The starting design was a 122-residue nanobody modelled against the flagellar protein FliT from Enterobacter agglomerans. It lay along a largely helical surface, making contact through all three CDR loops and part of its framework.

Target sequence: MPHNALLQTEDLLASSTELLAFATAEDWVNFGELMPQYMLRLQALCNVCFALNDPDAQAQIKPVMLRLQAQHDAVISHTRNRLDQLSYAVTSLQKSRNTARAYSDF

Starting nanobody: QVQLQESGGGLVQAGGSLRLSCAASGNLSGVFFMGWYRQAPGKEREFVAGIYSSGTIDYADSVKGRFTISRDNAKNTVYLQMNSLKPEDTAVYYCAVYKRPRGSIGGYDDYWGQGTQVTVSS

Computed backbone of the complex, before any changes:
């Protein structure tokens, strides 16, 4: 059991690295396809880790979980930055439309 | 798609040492674990030691302090230094590699070597 919990944590850490690489490459199609799977696996991993009652295994997994948490924060940061980029583009298009409408009223 | 070649097994006296090698070749993209399992006659295969692509190293309790795993990334080779060997370490030792398929979350393929016999006489 403790080896399996460590393996699951490391597997998800490796998956988060791939997900982060898609975000860095601006490959939003692949990012979007994998993000829901990643979130489901993260929730499942948290449930496994909460059920773990072996202190040696907990101590071994903790530094890997901290790395995973940092990777997760990076994934969220890329997602927020992408949403900000899209919001800015929409606002700019609306301002351009408003300018064109003002000229056509003349 | 991954080929594994173990070497370094043999017969050794209790208290002695052996060093196992496992060279990996083929398509290694997505590999996140390389390590060793062993199987004694009449027993299930058990984990011995492994190294993750993150750098994390894991050992079974029965070998901690006696066995050391290391990796040469340039050669895609992992080594298992086995010291203070005991008769209960007698087993076939298998190299294992875990590889995550591209574009996938939450799963991996496992690849296994043919095994190398380690026999520790008392």
């Amino acid at each position: 059991m403790p080896h399996n919990a460590l393996l699951q944590t490391e597997d998800l850490l490796a998956s988060s690295t791939e997900l982060l690489a898609f975000a860095t490459a601006e490959d939003w199609v692949n990012f979007g396809e994998l993000m829901p799977q990643y979130m489901l696996r993260l929730q499942a991993l948290c449930n496994v880790c909460f059920a773990l009652n072996d202190p040696d295994a907990q101590a071994q997994i903790k530094p890997v979980m901290l790395r995973l948490q940092a990777q997760h924060d990076a994934v969220i940061s890329h997602t927020r930055n992408r949403l900000d980029q899209l919001s800015y583009a929409v606002t700019s298009l609306q301002k351009s439309r408003n300018t064109a409408r003002a000229y056509s009223d003349f | 798609q991954v080929q594994l070649q173990e070497s370094g097994g043999g017969l050794v006296q209790a208290g002695g040492s052996l060093r196992l090698s496992c060279a990996a070749s083929g398509n290694l993209s997505g590999v996140f674990f390389m390590g060793w399992y062993r199987q004694a006659p009449g027993k299930e295969r058990e984990f011995v030691a492994g190294i993750y692509s993150s750098g994390t190293i894991d050992y079974a309790d029965s070998v901690k302090g006696r066995f050391t795993i290391s990796r040469d990334n340039a050669k895609n080779t992992v080594y298992l230094q086995m010291n203070s060997l005991k008769p209960e370490d007698t087993a076939v030792y298998y190299c294992a590699v875990y590889k995550r398929p591209r574009g996938s979350i939450g799963g991996y393929d496992d690849y296994w070597g043919q095994g190398t016999q380690v026999t520790v006489s008392s």

Residues are numbered sequentially along each chain, not by an antibody scheme. Every structure and every shift in binding came from computation, not experiment.

The nanobody's Phe32, Tyr52, Tyr98 and Tyr108 gathered around the target's Leu7, while its Ser54 and Thr56 hydrogen-bonded to the target's Glu10. Further along, Ile105 of CDR3 rested near the target's Gln37 and Arg41. Each round altered the parent sequence, meaning the best nanobody so far.

The first round combined Phe32→Glu, Tyr52→Asn, Gly106→Glu and Gly107→His. Phe32 had covered the target's Leu7, Asp11 and Ala14, and Tyr52 its Leu6, Leu7 and Glu10, while both glycines only grazed the surface. Computed binding went down sharply, and no reliable pose emerged. Losing two rings from the leucines and bringing carboxylates near the target's Asp11 were both plausible causes.

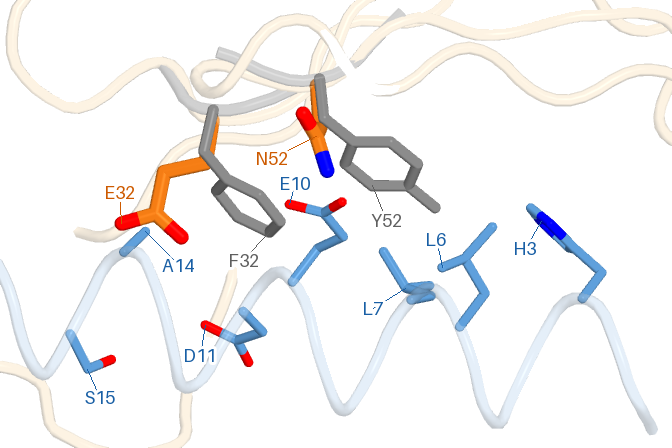
Overlay of Tyr52→Asn and Phe32→Glu near the target's Leu6, Leu7, Glu10 and Asp11, with old side chains gray, new ones orange and target residues blue. These views use one predicted model apiece and draw its polar contacts as dashes; the text goes by what most predictions agree on, which may be fewer bonds.

Round two tried Asp58→Arg, Ile105→Val, Gly106→Ser and Tyr108→Ser. Asp58 had hydrogen-bonded to the target's His3 and Gln60, Ile105 had nestled among its Ser15, Leu34, Gln37, Tyr38 and Arg41, and Tyr108 had touched its Leu7. The variant was a far poorer predicted binder and could not be placed with confidence. A charge reversal came with two shortened nonpolar contacts, so the cause remained unresolved.

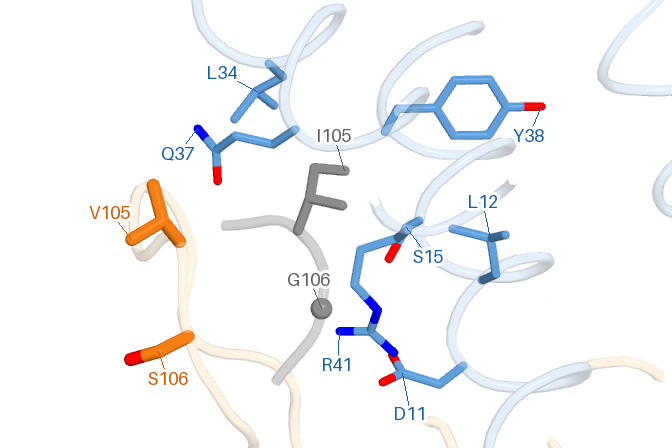
Overlay of Ile105→Val and Gly106→Ser near the target's Ser15, Leu34, Gln37 and Arg41.

Round three paired Ser29→Tyr, at a CDR1 position with no lasting contact, with Ile105→Phe in that same CDR3 niche. It outperformed the start in silico and became the parent sequence. The pose shifted: Tyr29 lay against the target's Glu18 and hydrogen-bonded to it, and Phe105 met the target's Gln37 and Leu40. Hydrogen bonds from the nanobody's Tyr37 and Gly103 were lost, and its Arg100 came close to the like-charged target Arg41. The added aromatic surface probably outweighed these costs, though neither ring could be credited alone.

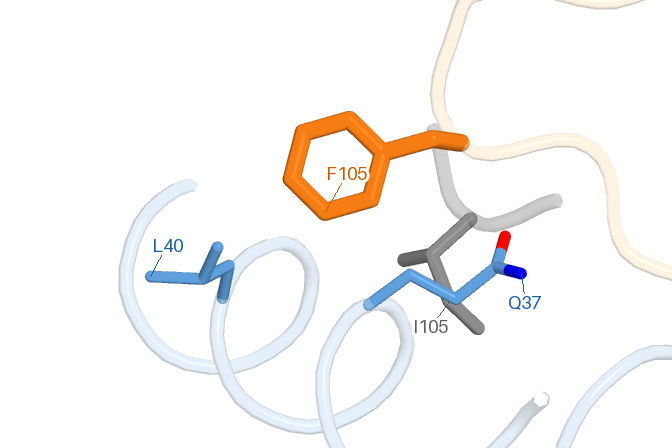
Overlay of Ile105→Phe beside the target's Gln37 and Leu40.

Next came Tyr52→Lys and Ser54→Glu, replacing the CDR2 ring on the target's leucines and a hydroxyl bonded to its Glu10. The pair was computed to be strongly unfavorable, leaving no dependable pose. Lysine would cover leucines poorly, and the new glutamate would probably repel Glu10.

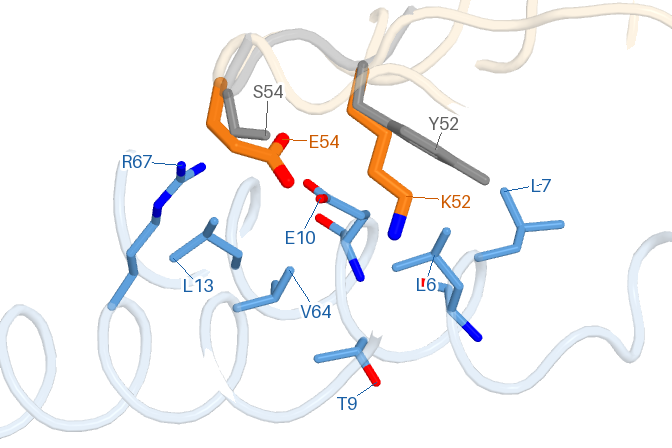
Overlay of Tyr52→Lys and Ser54→Glu near the target's Leu6, Leu7, Glu10 and Arg67.

Round five introduced Phe32→Ser, Tyr52→Asn, Arg102→Thr and Tyr108→Trp. All three original rings had touched the target's Leu7, and Arg102 had hydrogen-bonded to its Asn30. The variant was far inferior by the score, with no convincing placement. A larger ring at 108 apparently could not offset the other changes.

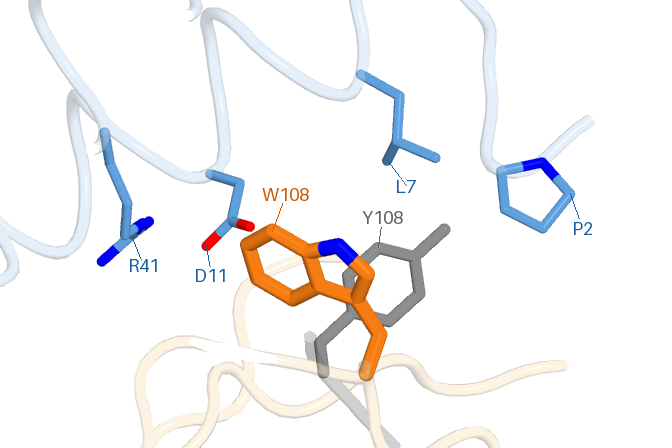
Overlay of Tyr108→Trp near the target's Pro2, Leu7, Asp11 and Arg41.

In round six, Tyr52→Ser alone altered the contact with the target's Leu6, Leu7 and Glu10. Computed binding fell steeply and the pose became uncertain. Serine kept a hydroxyl but had neither the reach nor the nonpolar face of tyrosine, suggesting that the ring was what mattered.

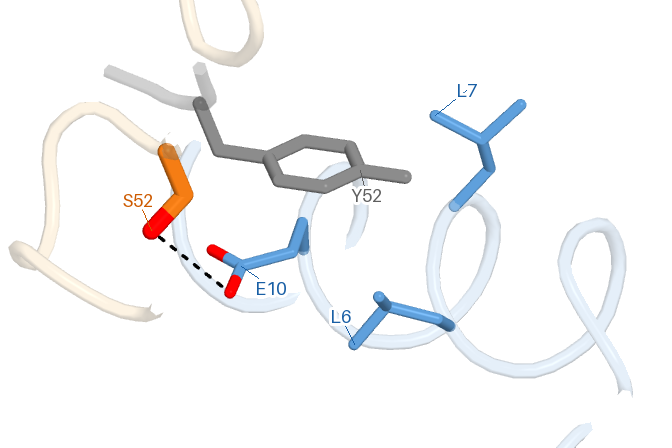
Tyr52→Ser beside the target's Leu6, Leu7 and Glu10.

Round seven joined Tyr52→Phe with Tyr98→Gly, Ser104→Gly and Phe105→Tyr. Both tyrosines had leaned on the target's Leu7, the Ser104 backbone had bonded to its Gln37, and Phe105 had touched its Gln37 and Leu40. The design underperformed badly in silico and found no secure pose. Two new glycines may have loosened CDR3, one also removing a Leu7 contact, but no substitution was isolated.

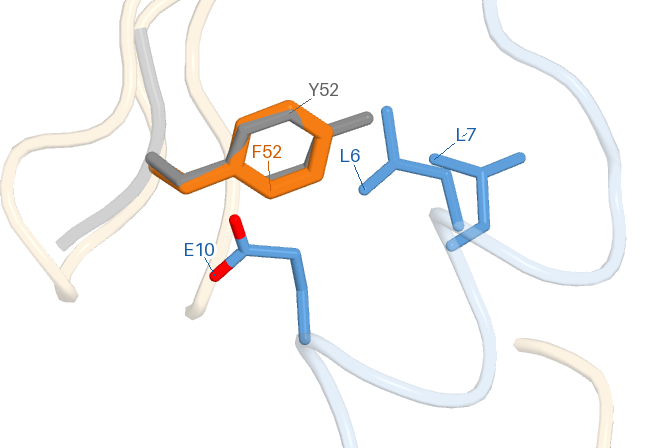
Tyr52→Phe beside the target's Leu6, Leu7 and Glu10.

Phe32→Ser and Tyr52→Thr followed, exchanging two rings on the target's Leu7 for small polar groups. This was a much poorer predicted binder, without a trustworthy pose. As in round six, the leucine patch probably lacked cover.

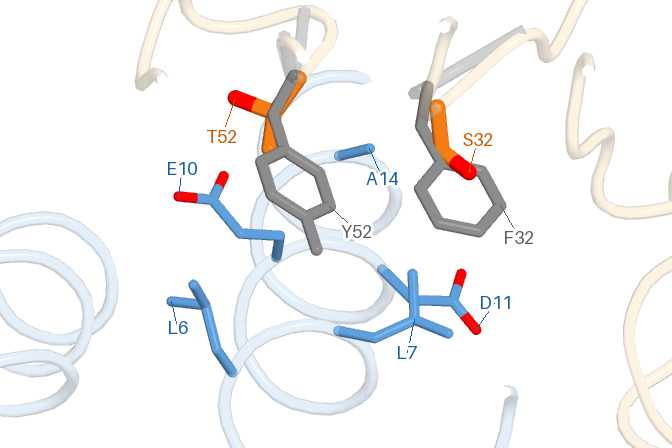
Overlay of Tyr52→Thr and Phe32→Ser near the target's Leu6, Leu7, Glu10 and Asp11.

Round nine tested only Ser54→Ile, at a hydrogen bond to the target's Glu10. It was computed to be highly unfavorable, and no clear binding mode remained. Isoleucine cannot donate a side-chain hydrogen bond, and its branched bulk may have crowded the carboxylate.

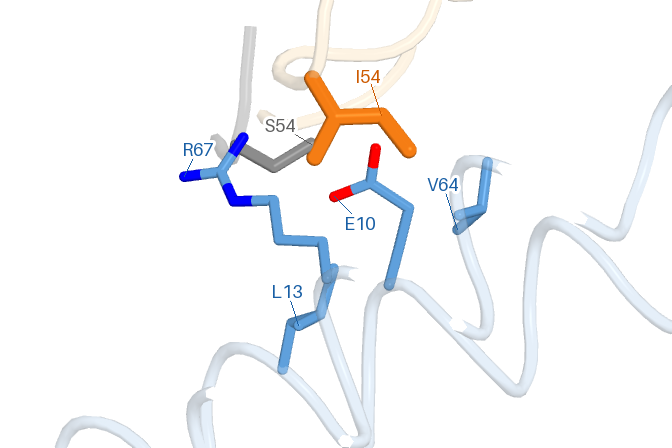
Ser54→Ile among the target's Glu10, Leu13, Val64 and Arg67.

Round ten comprised Phe32→Gly, Arg100→Trp, Arg102→Gln and Phe105→Thr. Arg100 had formed a salt bridge with the target's Asp11 and lain against its Arg41, while the others had touched its Leu7, Asn30 and Leu40, respectively. Computed binding dropped a long way, with no settled pose. Two phenyl rings and two positive charges had gone together, and their effects could not be separated.

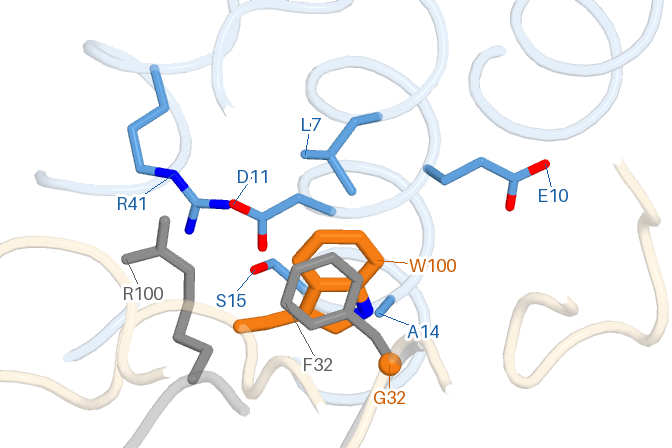
Overlay of Arg100→Trp and Phe32→Gly near the target's Leu7, Asp11, Ser15 and Arg41.

Round eleven changed that Asp11 partner alone, with Arg100→Leu. The variant was greatly inferior by the score and could not be positioned reliably. Although leucine would end any repulsion from the target's Arg41, a long cationic side chain seemed to suit this acidic stretch of helix better.

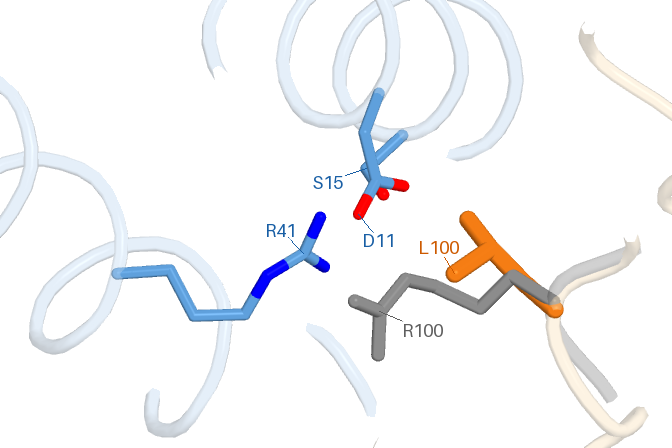
Overlay of Arg100→Leu near the target's Asp11, Ser15 and Arg41.

Round twelve made two conservative substitutions: Asp58→Asn, beside the target's Leu6 and Gln60, and Tyr108→Phe, on its Leu7. The design underperformed by a wide margin in silico. Both new residues kept the old contacts, and the nanobody's Phe32 and Phe33 gained some, but Thr56 lost its hydrogen bond to the target's Glu10. That loss may have contributed, though the contacts hardly explained so large a fall.

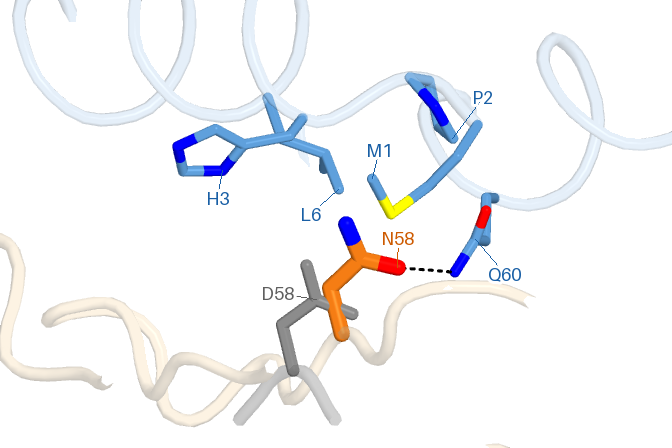
Asp58→Asn near the target's His3, Leu6 and Gln60.

Ser53→Arg, Ser54→Gly, Ser104→Thr and Tyr108→Arg made up round thirteen. The serines had, in turn, brushed the target's Ala14, bonded to its Glu10 and made a backbone bond to its Gln37, while Tyr108 had met its Leu7. The result was a far poorer predicted binder with no credible pose. Removing the hydroxyl at 54 and putting charge beside Leu7 were both possible causes.

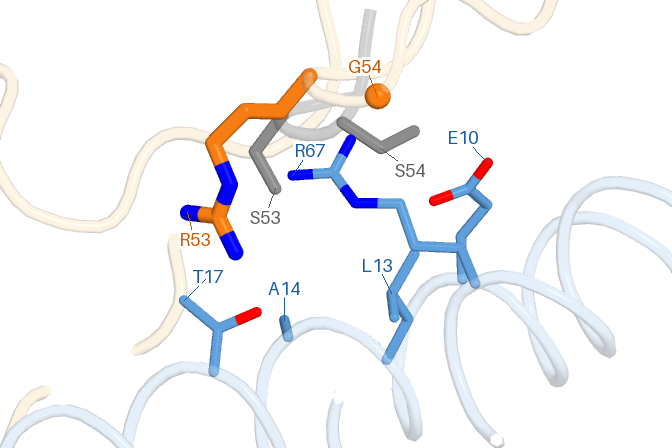
Ser54→Gly and Ser53→Arg near the target's Glu10, Ala14 and Arg67.

Round fourteen applied Thr56→Gln, at another hydrogen bond to the target's Glu10, and Phe105→Gln, against its Gln37 and Leu40. Computed binding went down heavily, and the placement was no longer dependable. Glutamine may have been too long for the first site or too polar for the second.

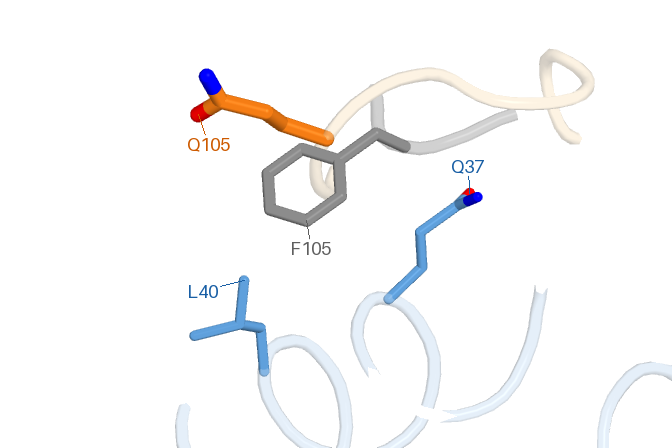
Phe105→Gln beside the target's Gln37 and Leu40.

Round fifteen brought together Leu28→Ile, Tyr52→Phe, Ser104→Leu and Asp109→Glu. Positions 28 and 109 had made no persistent contact, Tyr52 had covered the target's leucines, and Ser104 had offered its backbone to the target's Gln37. The variant was superior by the score and became the parent sequence. Phe52 kept the tyrosine's contacts, so the hydroxyl appeared dispensable, and Leu104 spread over the target's Pro36, Gln37 and Leu40. The nanobody's Pro101 reached the target's Arg41, while Arg100 lost its salt bridge to Asp11. New nonpolar packing at 104 was a likely, but unisolated, source of the gain.

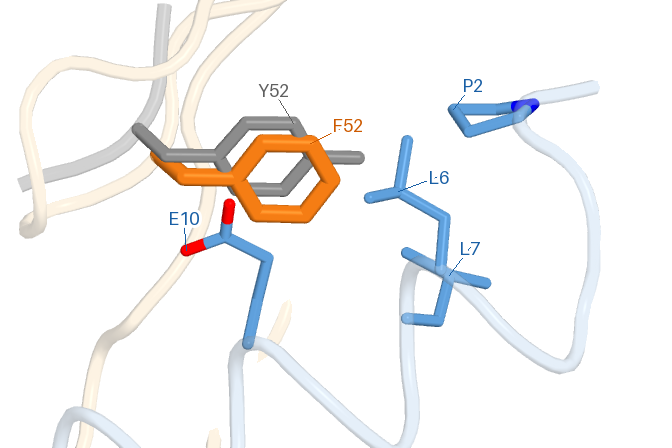
Tyr52→Phe near the target's Pro2, Leu6, Leu7 and Glu10.

In round sixteen, Gly106→Val added a side chain where glycine had skimmed the target's Arg41. Computed binding was essentially unchanged, and the parent sequence was retained. Val106 settled against Arg41, but Leu104 lost touch with the target's Leu40, so gains and losses may have cancelled.

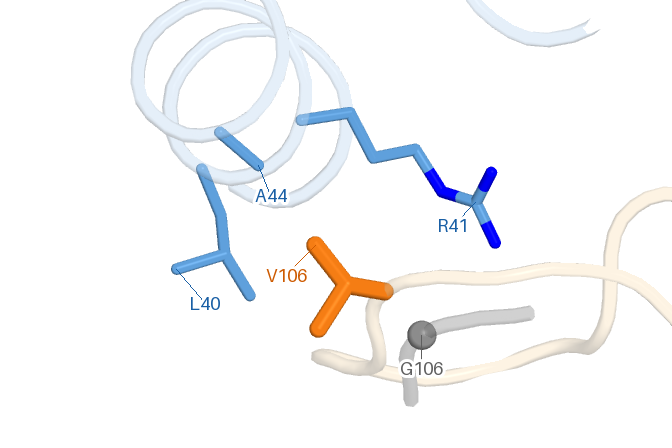
Gly106→Val near the target's Leu40, Arg41 and Ala44.

Round seventeen combined Ser54→Ile, Asp58→Tyr, Arg102→Tyr and Gly106→Tyr. Ser54 had bonded to the target's Glu10 and, through its backbone, Arg67. Asp58 had bonded to the target's Gln60, and the other two had made only glancing contact. The set was computed to be very unfavorable and gave no firm pose. Ser54→Ile had been damaging alone in round nine and may have sufficed here.

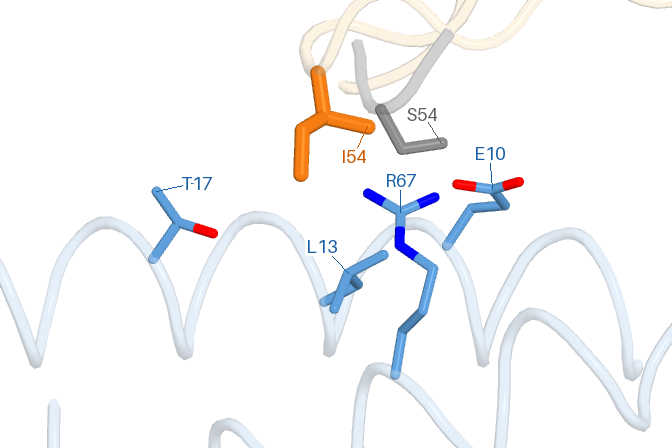
Ser54→Ile among the target's Glu10, Leu13, Thr17 and Arg67.

Round eighteen made the single substitution Tyr98→Met, at a contact with the target's Leu7. It outperformed the parent sequence in silico and was kept. Met98 still touched Leu7, and the nanobody's Arg100 now lay along the target's Asp11 and Ala14. The flexible nonpolar chain may have preserved the packing while letting CDR3 seat more closely.

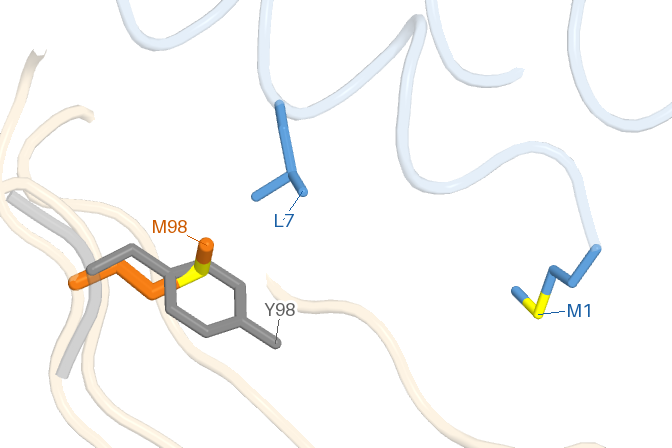
Tyr98→Met beside the target's Met1 and Leu7.

This design was the best overall, a far better predicted binder than the start, although its modelled interface was only moderately confident. It carried Leu28→Ile, Ser29→Tyr, Tyr52→Phe, Tyr98→Met, Ser104→Leu, Ile105→Phe and Asp109→Glu.

Final nanobody: QVQLQESGGGLVQAGGSLRLSCAASGNIYGVFFMGWYRQAPGKEREFVAGIFSSGTIDYADSVKGRFTISRDNAKNTVYLQMNSLKPEDTAVYYCAVMKRPRGLFGGYEDYWGQGTQVTVSS

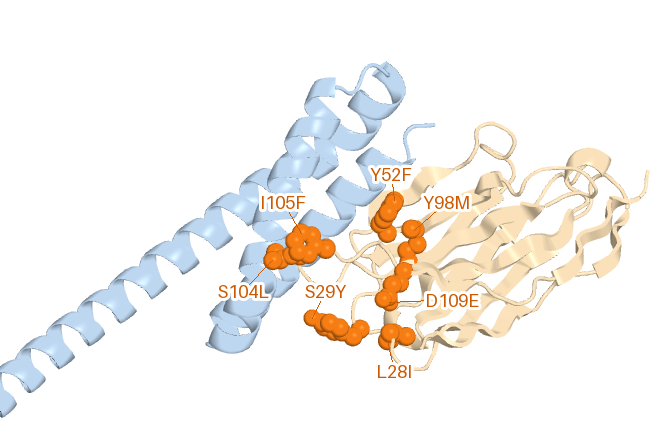
The whole final complex, with the target pale blue, the nanobody pale orange and side chains that differ from the start as orange spheres.

The predictions favored nonpolar cover for the target's Leu6 and Leu7, supplied by an aromatic ring at nanobody position 52, with Phe32 and Met98 alongside. At the target's Glu10 they favored small hydroxyl donors, Ser54 above all, together with Thr56. They also favored keeping Arg100, which ended in a salt bridge with the target's Glu18, a residue engaged by Tyr29 as well. Asp58 and Tyr108 completed the polar contacts by bonding to the target's Gln60 and Asp11, respectively. On the helix bearing the target's Pro36, Gln37, Leu40 and Arg41, the best model used Leu104, Pro101 and the Gly103 backbone, while Phe105 was no longer a principal contact. The clearest things to avoid, each predicted to be costly on its own, were a small polar residue at 52, nonpolar bulk at 54 and an aliphatic replacement for the arginine at 100.